# Mutations in a nanobody modelled against a DUF1573 domain-containing protein

The target was a DUF1573 domain-containing protein.

Target sequence: MKKLMFLFVVGLMTVSLQAQEKKAEMTFESDVVDYGEVAYGSDGVRQFKFTNTGNDVLIVARVYSTCGCTIPKKPEAPIQPGETGVIEVKYDTKRPGPIRKTITVYSNASEVPQSLKIKGKVLPESSPLEKKGDGPINGN

Starting nanobody, numbered sequentially along the chain: QVQLVESGGGLVQAGGSLRLSCAASGFISSSAIMAWYRQAPGKEREWVAAILNSDGDTKYADSVKGRFTISRDNAKNTVYLQMNSLKPEDTAVYYCYVNQGSRYWGQGTQVTVSA

The predicted pose of the binder on its target:
Amino acid sequence: MKKLMFLFVVGLMTVSLQAQEKKAEMTFESDVVDYGEVAYGSDGVRQFKFTNTGNDVLIVARVYSTCGCTIPKKPEAPIQPGETGVIEVKYDTKRPGPIRKTITVYSNASEVPQSLKIKGKVLPESSPLEKKGDGPINGN
Amino acid sequence: QVQLVESGGGLVQAGGSLRLSCAASGFISSSAIMAWYRQAPGKEREWVAAILNSDGDTKYADSVKGRFTISRDNAKNTVYLQMNSLKPEDTAVYYCYVNQGSRYWGQGTQVTVSA
Repeated sequence: MKKLMFLFVVGLMTVSLQAQEKKAEMTFESDVVDYGEVAYGSDGVRQFKFTNTGNDVLIVARVYSTCGCTIPKKPEAPIQPGETGVIEVKYDTKRPGPIRKTITVYSNASEVPQSLKIKGKVLPESSPLEKKGDGPINGN
Repeated sequence: QVQLVESGGGLVQAGGSLRLSCAASGFISSSAIMAWYRQAPGKEREWVAAILNSDGDTKYADSVKGRFTISRDNAKNTVYLQMNSLKPEDTAVYYCYVNQGSRYWGQGTQVTVSA
């Protein structure tokens, strides 16, 4: 009786002592940003919003993409538990055609790397005549 | 497989300085975060400072900013924590940490700051 009660109490204490690993967690509102259809030369800056849903400070170490057309920017400040941050992305909207790129994120979160995606389409550049209000040759 | 060995802990009076070292063995990724944590008796382990392998940028907890400096020697694969203007509340076991997808911890080095 006394030894069984002691073993049970020791067992409970050892479980308590094993708890509480500090972990940052990077939880995005969405891992996709859709530009939709955007005008040539328009603002290419968008944000991926996230929250540190862990119990440790979140540090974003590196963000990158394989294309110079897509320039991600990491937050520089550490993100405390429960705080929000953004991964900013700038797409070169002087590239007509489909937007379909991946951004890779490294941090001290549990799941690394994480992948973010941008999609959409940049519309063709207007001709100089259209830009001056003359309209397209075949439209006017 | 990364192994981390801390050194440089000890006893120091308030206002004094210590320099901690962490020798890392094995591969350290260009995307790694190298850091120092500390744990005072009866408290949760807390982050102190970090250095990013990707660009060499440094980050600090508010409680140590302006007093502590994290740095790294790429040739020796070693991370340092220079601790100046030490206070009794800095008393803790200090742990070296590397995160590169996997998490690696050193065994810790004791720092004791007497009043």

All structures and changes in binding described here were computed, and none was checked by experiment.

## D55V

The first design carried D55V in CDR2 and was a much poorer predicted binder than the starting nanobody, which remained the parent. Asp55 of the nanobody had formed a salt bridge with Lys74 in a loop of the target. With valine in its place, the complex could no longer be modelled reliably. Valine is branched and nonpolar and offers nothing to a lysine's positive charge, so the loss of this pairing was the likeliest cause.

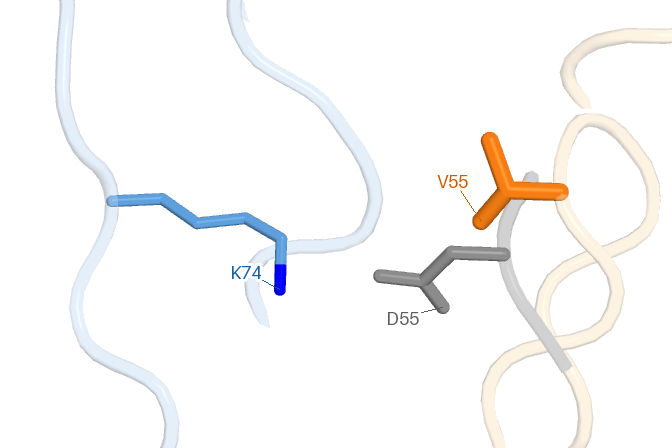
D55V is shown with target Lys74, with the old side chain in gray, the new one in orange and the target residue in blue. These views use one predicted model apiece and draw its polar contacts as dashes; the discussion ignores those that don't recur across predictions.

## L52R/G101R

With L52R in CDR2 and G101R in CDR3, the modelled interaction became far weaker, and the parent was kept. Leu52 had rested against Ala61 in a strand of the target, while Gly101 had only grazed target Val112. No dependable binding arrangement emerged for the double mutant. Each mutation put a long, charged side chain beside a nonpolar target residue, and either could have been responsible.

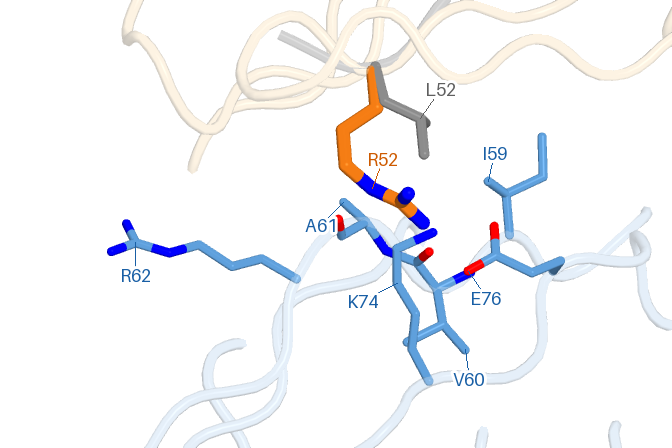
L52R is shown with the variant laid onto the parent's pose, near target Ile59, Val60, Ala61, Arg62, Lys74 and Glu76.

## S31Y/K59E

Combining S31Y in CDR1 with K59E in CDR2 gave a much poorer predicted binder, and neither mutation was retained. The nanobody's Ser31 had hydrogen-bonded to target Arg62 and lain against Tyr106, whereas tyrosine kept only the Tyr106 contact. The nanobody's Lys59, although close to the like charge of target Lys74, had made a salt bridge with Glu76, a hydrogen bond to that residue's backbone and a contact with Pro78. Glutamate preserved only the last of these.

Elsewhere in the nanobody, Ser54 lost its packing against target Arg62, Asp55 lost its salt bridge with Lys74, and Asp57 was no longer near Glu76. Nanobody Arg103 gained a salt bridge with target Glu21. Reversing a charge beside the acidic Glu76 may have displaced CDR2, but the bulk of the new tyrosine could also have contributed.

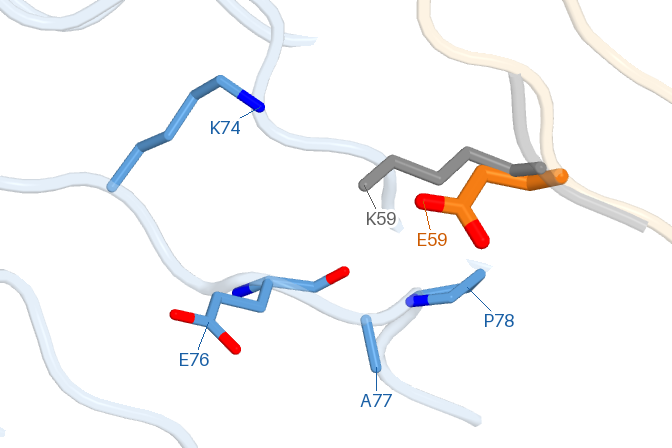
K59E is shown with target Lys74, Glu76, Ala77 and Pro78.

## L52W

L52W weakened the modelled interaction greatly, leaving the starting nanobody as the parent. Leucine had supplied a compact nonpolar contact with target Ala61, but the tryptophan variant could not be placed on the target with any certainty. Because tryptophan is also hydrophobic, the difficulty was probably one of size and shape, with too little room for a rigid indole ring against the strand.

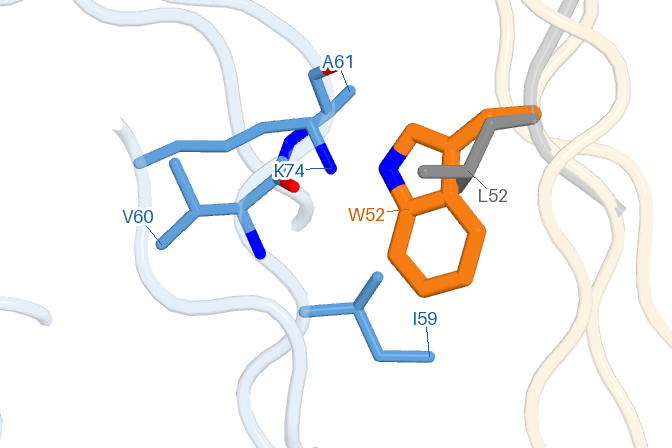
L52W is shown with the variant laid onto the parent's pose, near target Ile59, Val60, Ala61 and Lys74.

## R103L

The CDR3 mutation R103L produced a poorer predicted binder and was not carried forward. Arg103 had donated a hydrogen bond to target Ser110, which a leucine side chain cannot do, and the new residue merely brushed target Glu21. More distant contacts also disappeared: the hydrogen bond from nanobody Ser31 to target Arg62, the salt bridge from Asp55 to target Lys74, and the packing of Lys59 against target Pro78. The decline may therefore have reflected a shift across the interface more than the loss of the local bond.

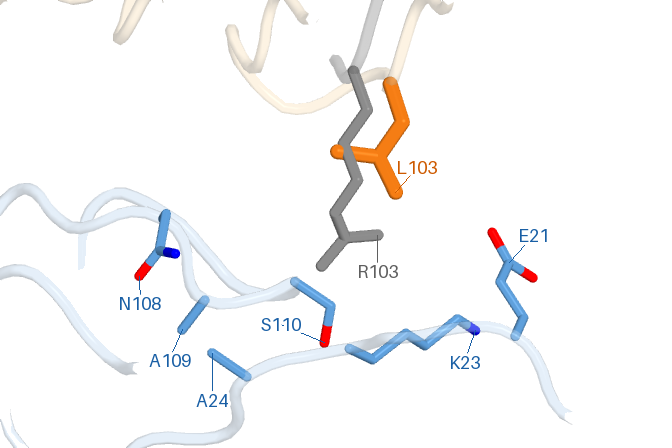
R103L is shown with target Glu21, Lys23, Ala24, Asn108, Ala109 and Ser110.

## S54D/R103N

S54D in CDR2 together with R103N in CDR3 made a better predicted binder, which became the new parent. Ser54 had hydrogen-bonded to the backbone of target Ala61 and lain against Arg62. Aspartate gave up the backbone bond but stayed against Arg62 and formed a salt bridge with it. Asn103, like leucine before it, lacked the bond to target Ser110 and made only a glancing contact with Glu21.

The nanobody's Ser31 also lost its hydrogen bond to target Arg62, and its Lys59 lost both the salt bridge with target Glu76 and the unfavorable proximity to Lys74. The new charge pair at position 54 was the most plausible source of the gain, although this design alone could not separate the two mutations.

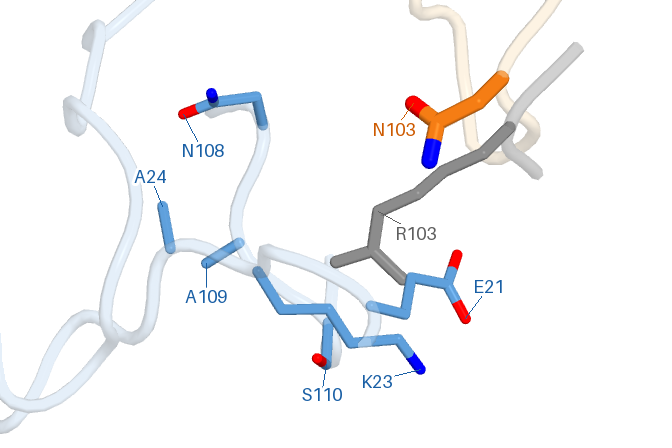
R103N is shown with target Glu21, Lys23, Ala24, Asn108, Ala109 and Ser110.

## S30R/D57P

When S30R in CDR1 and D57P in CDR2 were added to the S54D/R103N parent, the modelled interaction became much weaker, and the pair was discarded. Both original residues had been peripheral, with Ser30 just reaching target Arg62 and Asp57 just reaching target Lys74. Even so, the variant yielded no trustworthy model of the complex, a result that such light contacts did not explain. Proline restricts the backbone and removes an amide hydrogen, so it may have distorted CDR2, while the arginine brought a positive charge toward Arg62.

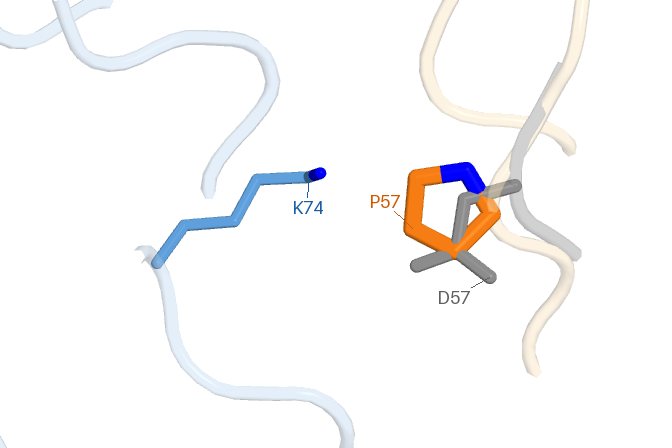
D57P is shown with the variant laid onto the parent's pose, near target Lys74.

## D57E/N99W

The design with D57E in CDR2 and N99W in CDR3 was a far poorer predicted binder, so the parent was unchanged. The longer Glu57 formed a salt bridge with target Lys74, which aspartate had scarcely reached, but it also approached the negative charge of Glu76. Asn99 had lain against target Asn108, and tryptophan extended this contact to Ser107 and Val112.

Against these additions, nanobody Asp54 lost both its packing and its salt bridge with target Arg62. One or both of the larger side chains may have pushed the nanobody out of register, in which case the added contacts came at the cost of a more valuable one.

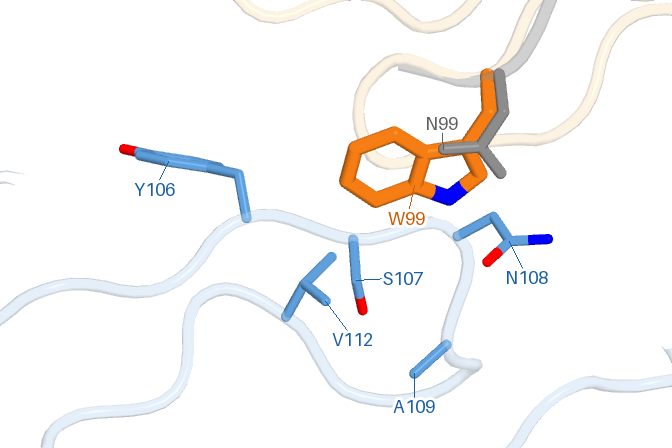
N99W is shown with target Tyr106, Ser107, Asn108, Ala109 and Val112.

## S30R

On its own, S30R strengthened the modelled interaction, and S30R/S54D/R103N became the parent. Where serine had been at the limit of contact with target Arg62, arginine packed against it, despite bringing two positive charges together. Arginine side chains can stack, and nanobody Asp54, which paired with the same target residue, may have offset the repulsion. The result also pointed to D57P as the damaging mutation in the earlier S30R/D57P design, although proline was never tried alone.

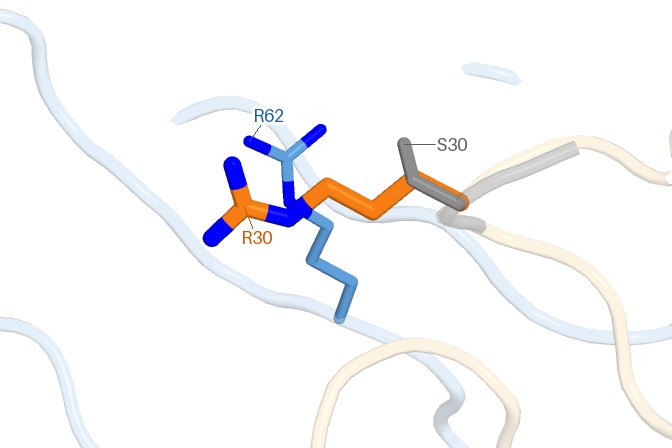
S30R is shown with target Arg62.

## L52S

L52S gave a poorer predicted binder, and leucine was retained. Its packing against target Ala61 was replaced by only marginal contacts between serine and target Ile59, Val60, Ala61 and Lys74. Nanobody Ala50 gained a contact with target Ile59, and nanobody Lys59 gained one with target Ala77, but these evidently did not compensate. Serine was probably too small and polar to fill the space. Together with the tryptophan and arginine designs, this suggested that position 52 was suited to a nonpolar side chain of intermediate size.

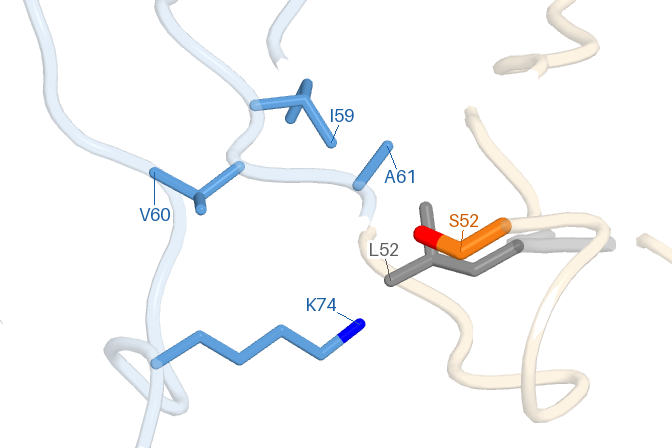
L52S is shown with target Ile59, Val60, Ala61 and Lys74.

## S31D

Predicted binding was essentially unchanged by S31D, and the parent was kept. Aspartate preserved the contact that serine had made with target Tyr106 and added a salt bridge with Arg62. The contacts did not show why this brought no benefit. One possibility was that Arg62, already paired with nanobody Asp54, had little to gain from another acidic partner.

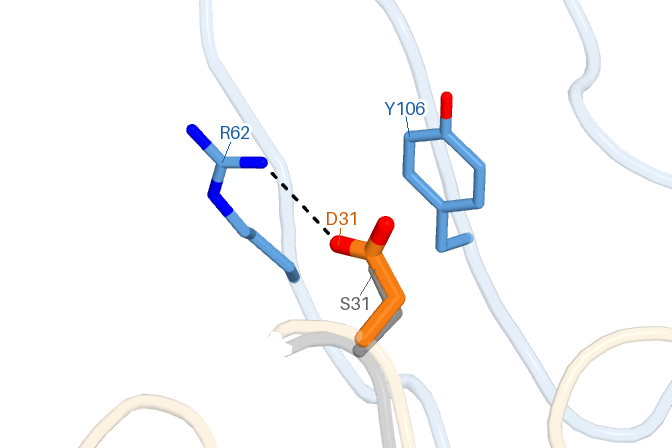
S31D is shown with target Arg62 and Tyr106.

## M34L

The CDR1 mutation M34L left the modelled interaction about as strong as the parent's and was not adopted. Neither methionine nor leucine made a persistent contact with the target. This position usually points into the core of a nanobody, where an exchange between hydrophobic residues of similar size would be expected to have little effect on the binding surface.

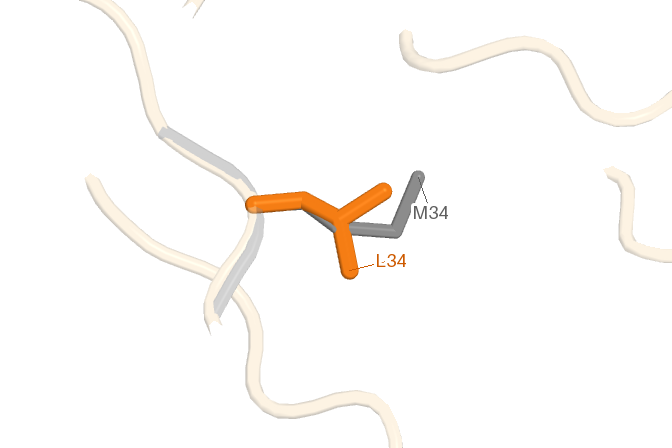
M34L is shown with no target residue near enough to be drawn.

## I33F/D54A

A much poorer predicted binder resulted from I33F in CDR1 combined with D54A in CDR2, and both were rejected. Ile33 had nestled among target Ile59, Ala61, Ser107 and Asn108, while Asp54 had provided packing and a salt bridge at target Arg62. The double mutant had no well-defined position on the target. Phenylalanine may have been too large for the space that isoleucine occupied, and alanine could not pair with arginine, but their separate effects could not be determined.

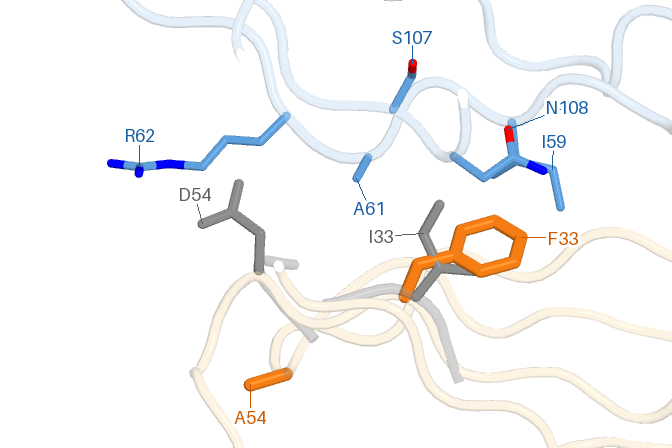
I33F and D54A are shown with the variant laid onto the parent's pose, near target Ile59, Ala61, Arg62, Ser107 and Asn108.

## D54N

The modelled interaction grew weaker with D54N, so aspartate stayed in the parent. Asparagine, which has nearly the same shape but no charge, still lay against target Arg62 and lost only the salt bridge. This was the clearest evidence that the negative charge at position 54 mattered, and it supported the inference that S54D had contributed to the earlier gain.

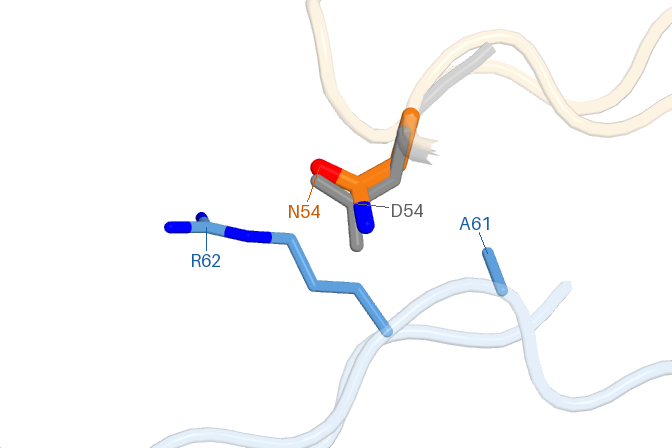
D54N is shown with target Ala61 and Arg62.

## S31T

S31T was neither a better nor a poorer predicted binder to any clear degree, and the parent was retained. Threonine kept serine's contact with target Tyr106 and also packed against Arg62. As with aspartate, an added contact to Arg62 made no evident difference, suggesting that position 31 accepted several small polar side chains about equally.

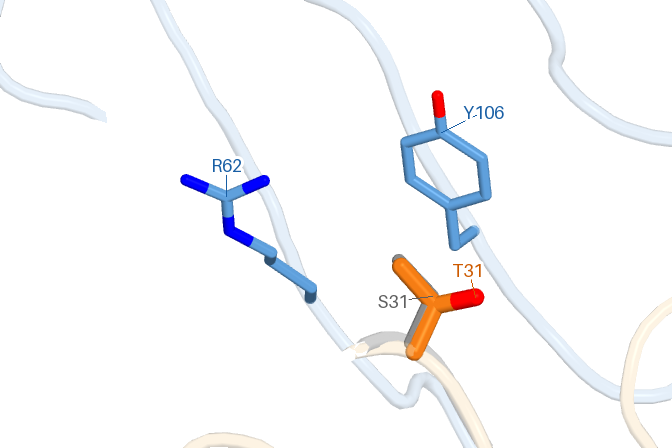
S31T is shown with target Arg62 and Tyr106.

## The final design and the preferences of the target

The best design overall was S30R/S54D/R103N, a better predicted binder than the starting nanobody, with an interface that was modelled with confidence.

Final sequence: QVQLVESGGGLVQAGGSLRLSCAASGFISRSAIMAWYRQAPGKEREWVAAILNDDGDTKYADSVKGRFTISRDNAKNTVYLQMNSLKPEDTAVYYCYVNQGSNYWGQGTQVTVSA

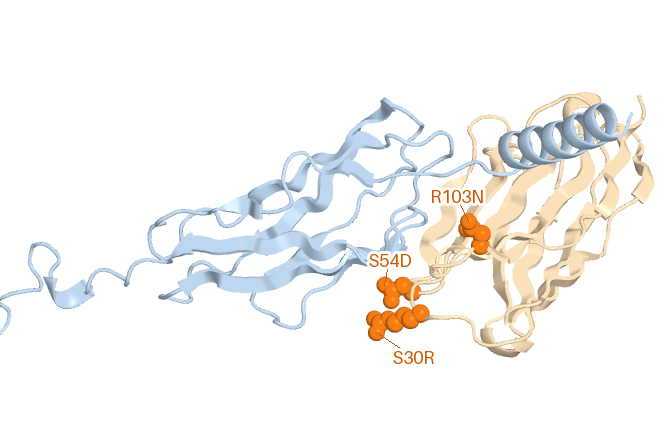
The whole final complex is shown with the target in pale blue, the nanobody in pale orange and the side chains that differ from the start as orange spheres.

The predictions favored a closely fitted nonpolar center bordered by charge pairs. At the center, nanobody Leu52 met target Ala61, and Ile33 lay among target Ile59, Ala61, Ser107 and Asn108. Medium-sized aliphatic side chains appeared best at both positions, though the evidence was direct only for position 52. Three framework residues, none of which was mutated, extended the interface: Trp47 against target Val57, Ile59 and Pro78, Tyr37 hydrogen-bonded to target Asp56, and Glu44 paired with target Lys22.

At the border, the models favored acidic CDR2 residues facing the target's basic ones, with Asp54 at Arg62 and Asp55 at Lys74. Asp57 also paired with target Lys74 in the final model, while nanobody Lys59 packed against target Ile59 and Pro78 and bonded to the backbone of Glu76. An arginine at position 30 was favored alongside target Arg62 despite the like charge. A small polar residue sufficed at position 31 against target Tyr106, Asn99 maintained the contact with target Asn108, and position 103 did not need its original arginine.

The predictions argued against removing the charge at position 54 or 55, replacing Leu52 with a much larger or smaller residue, placing leucine at position 103 and, probably, introducing proline at position 57. Larger aromatic residues at positions 31, 33 and 99, arginine at 101 and glutamate at 57 or 59 occurred only in unfavorable pairs and so remained suspect. Throughout, preserving the fit against Ala61 and the salt bridges to Arg62 and Lys74 appeared to matter more for predicted binding than simply adding contacts.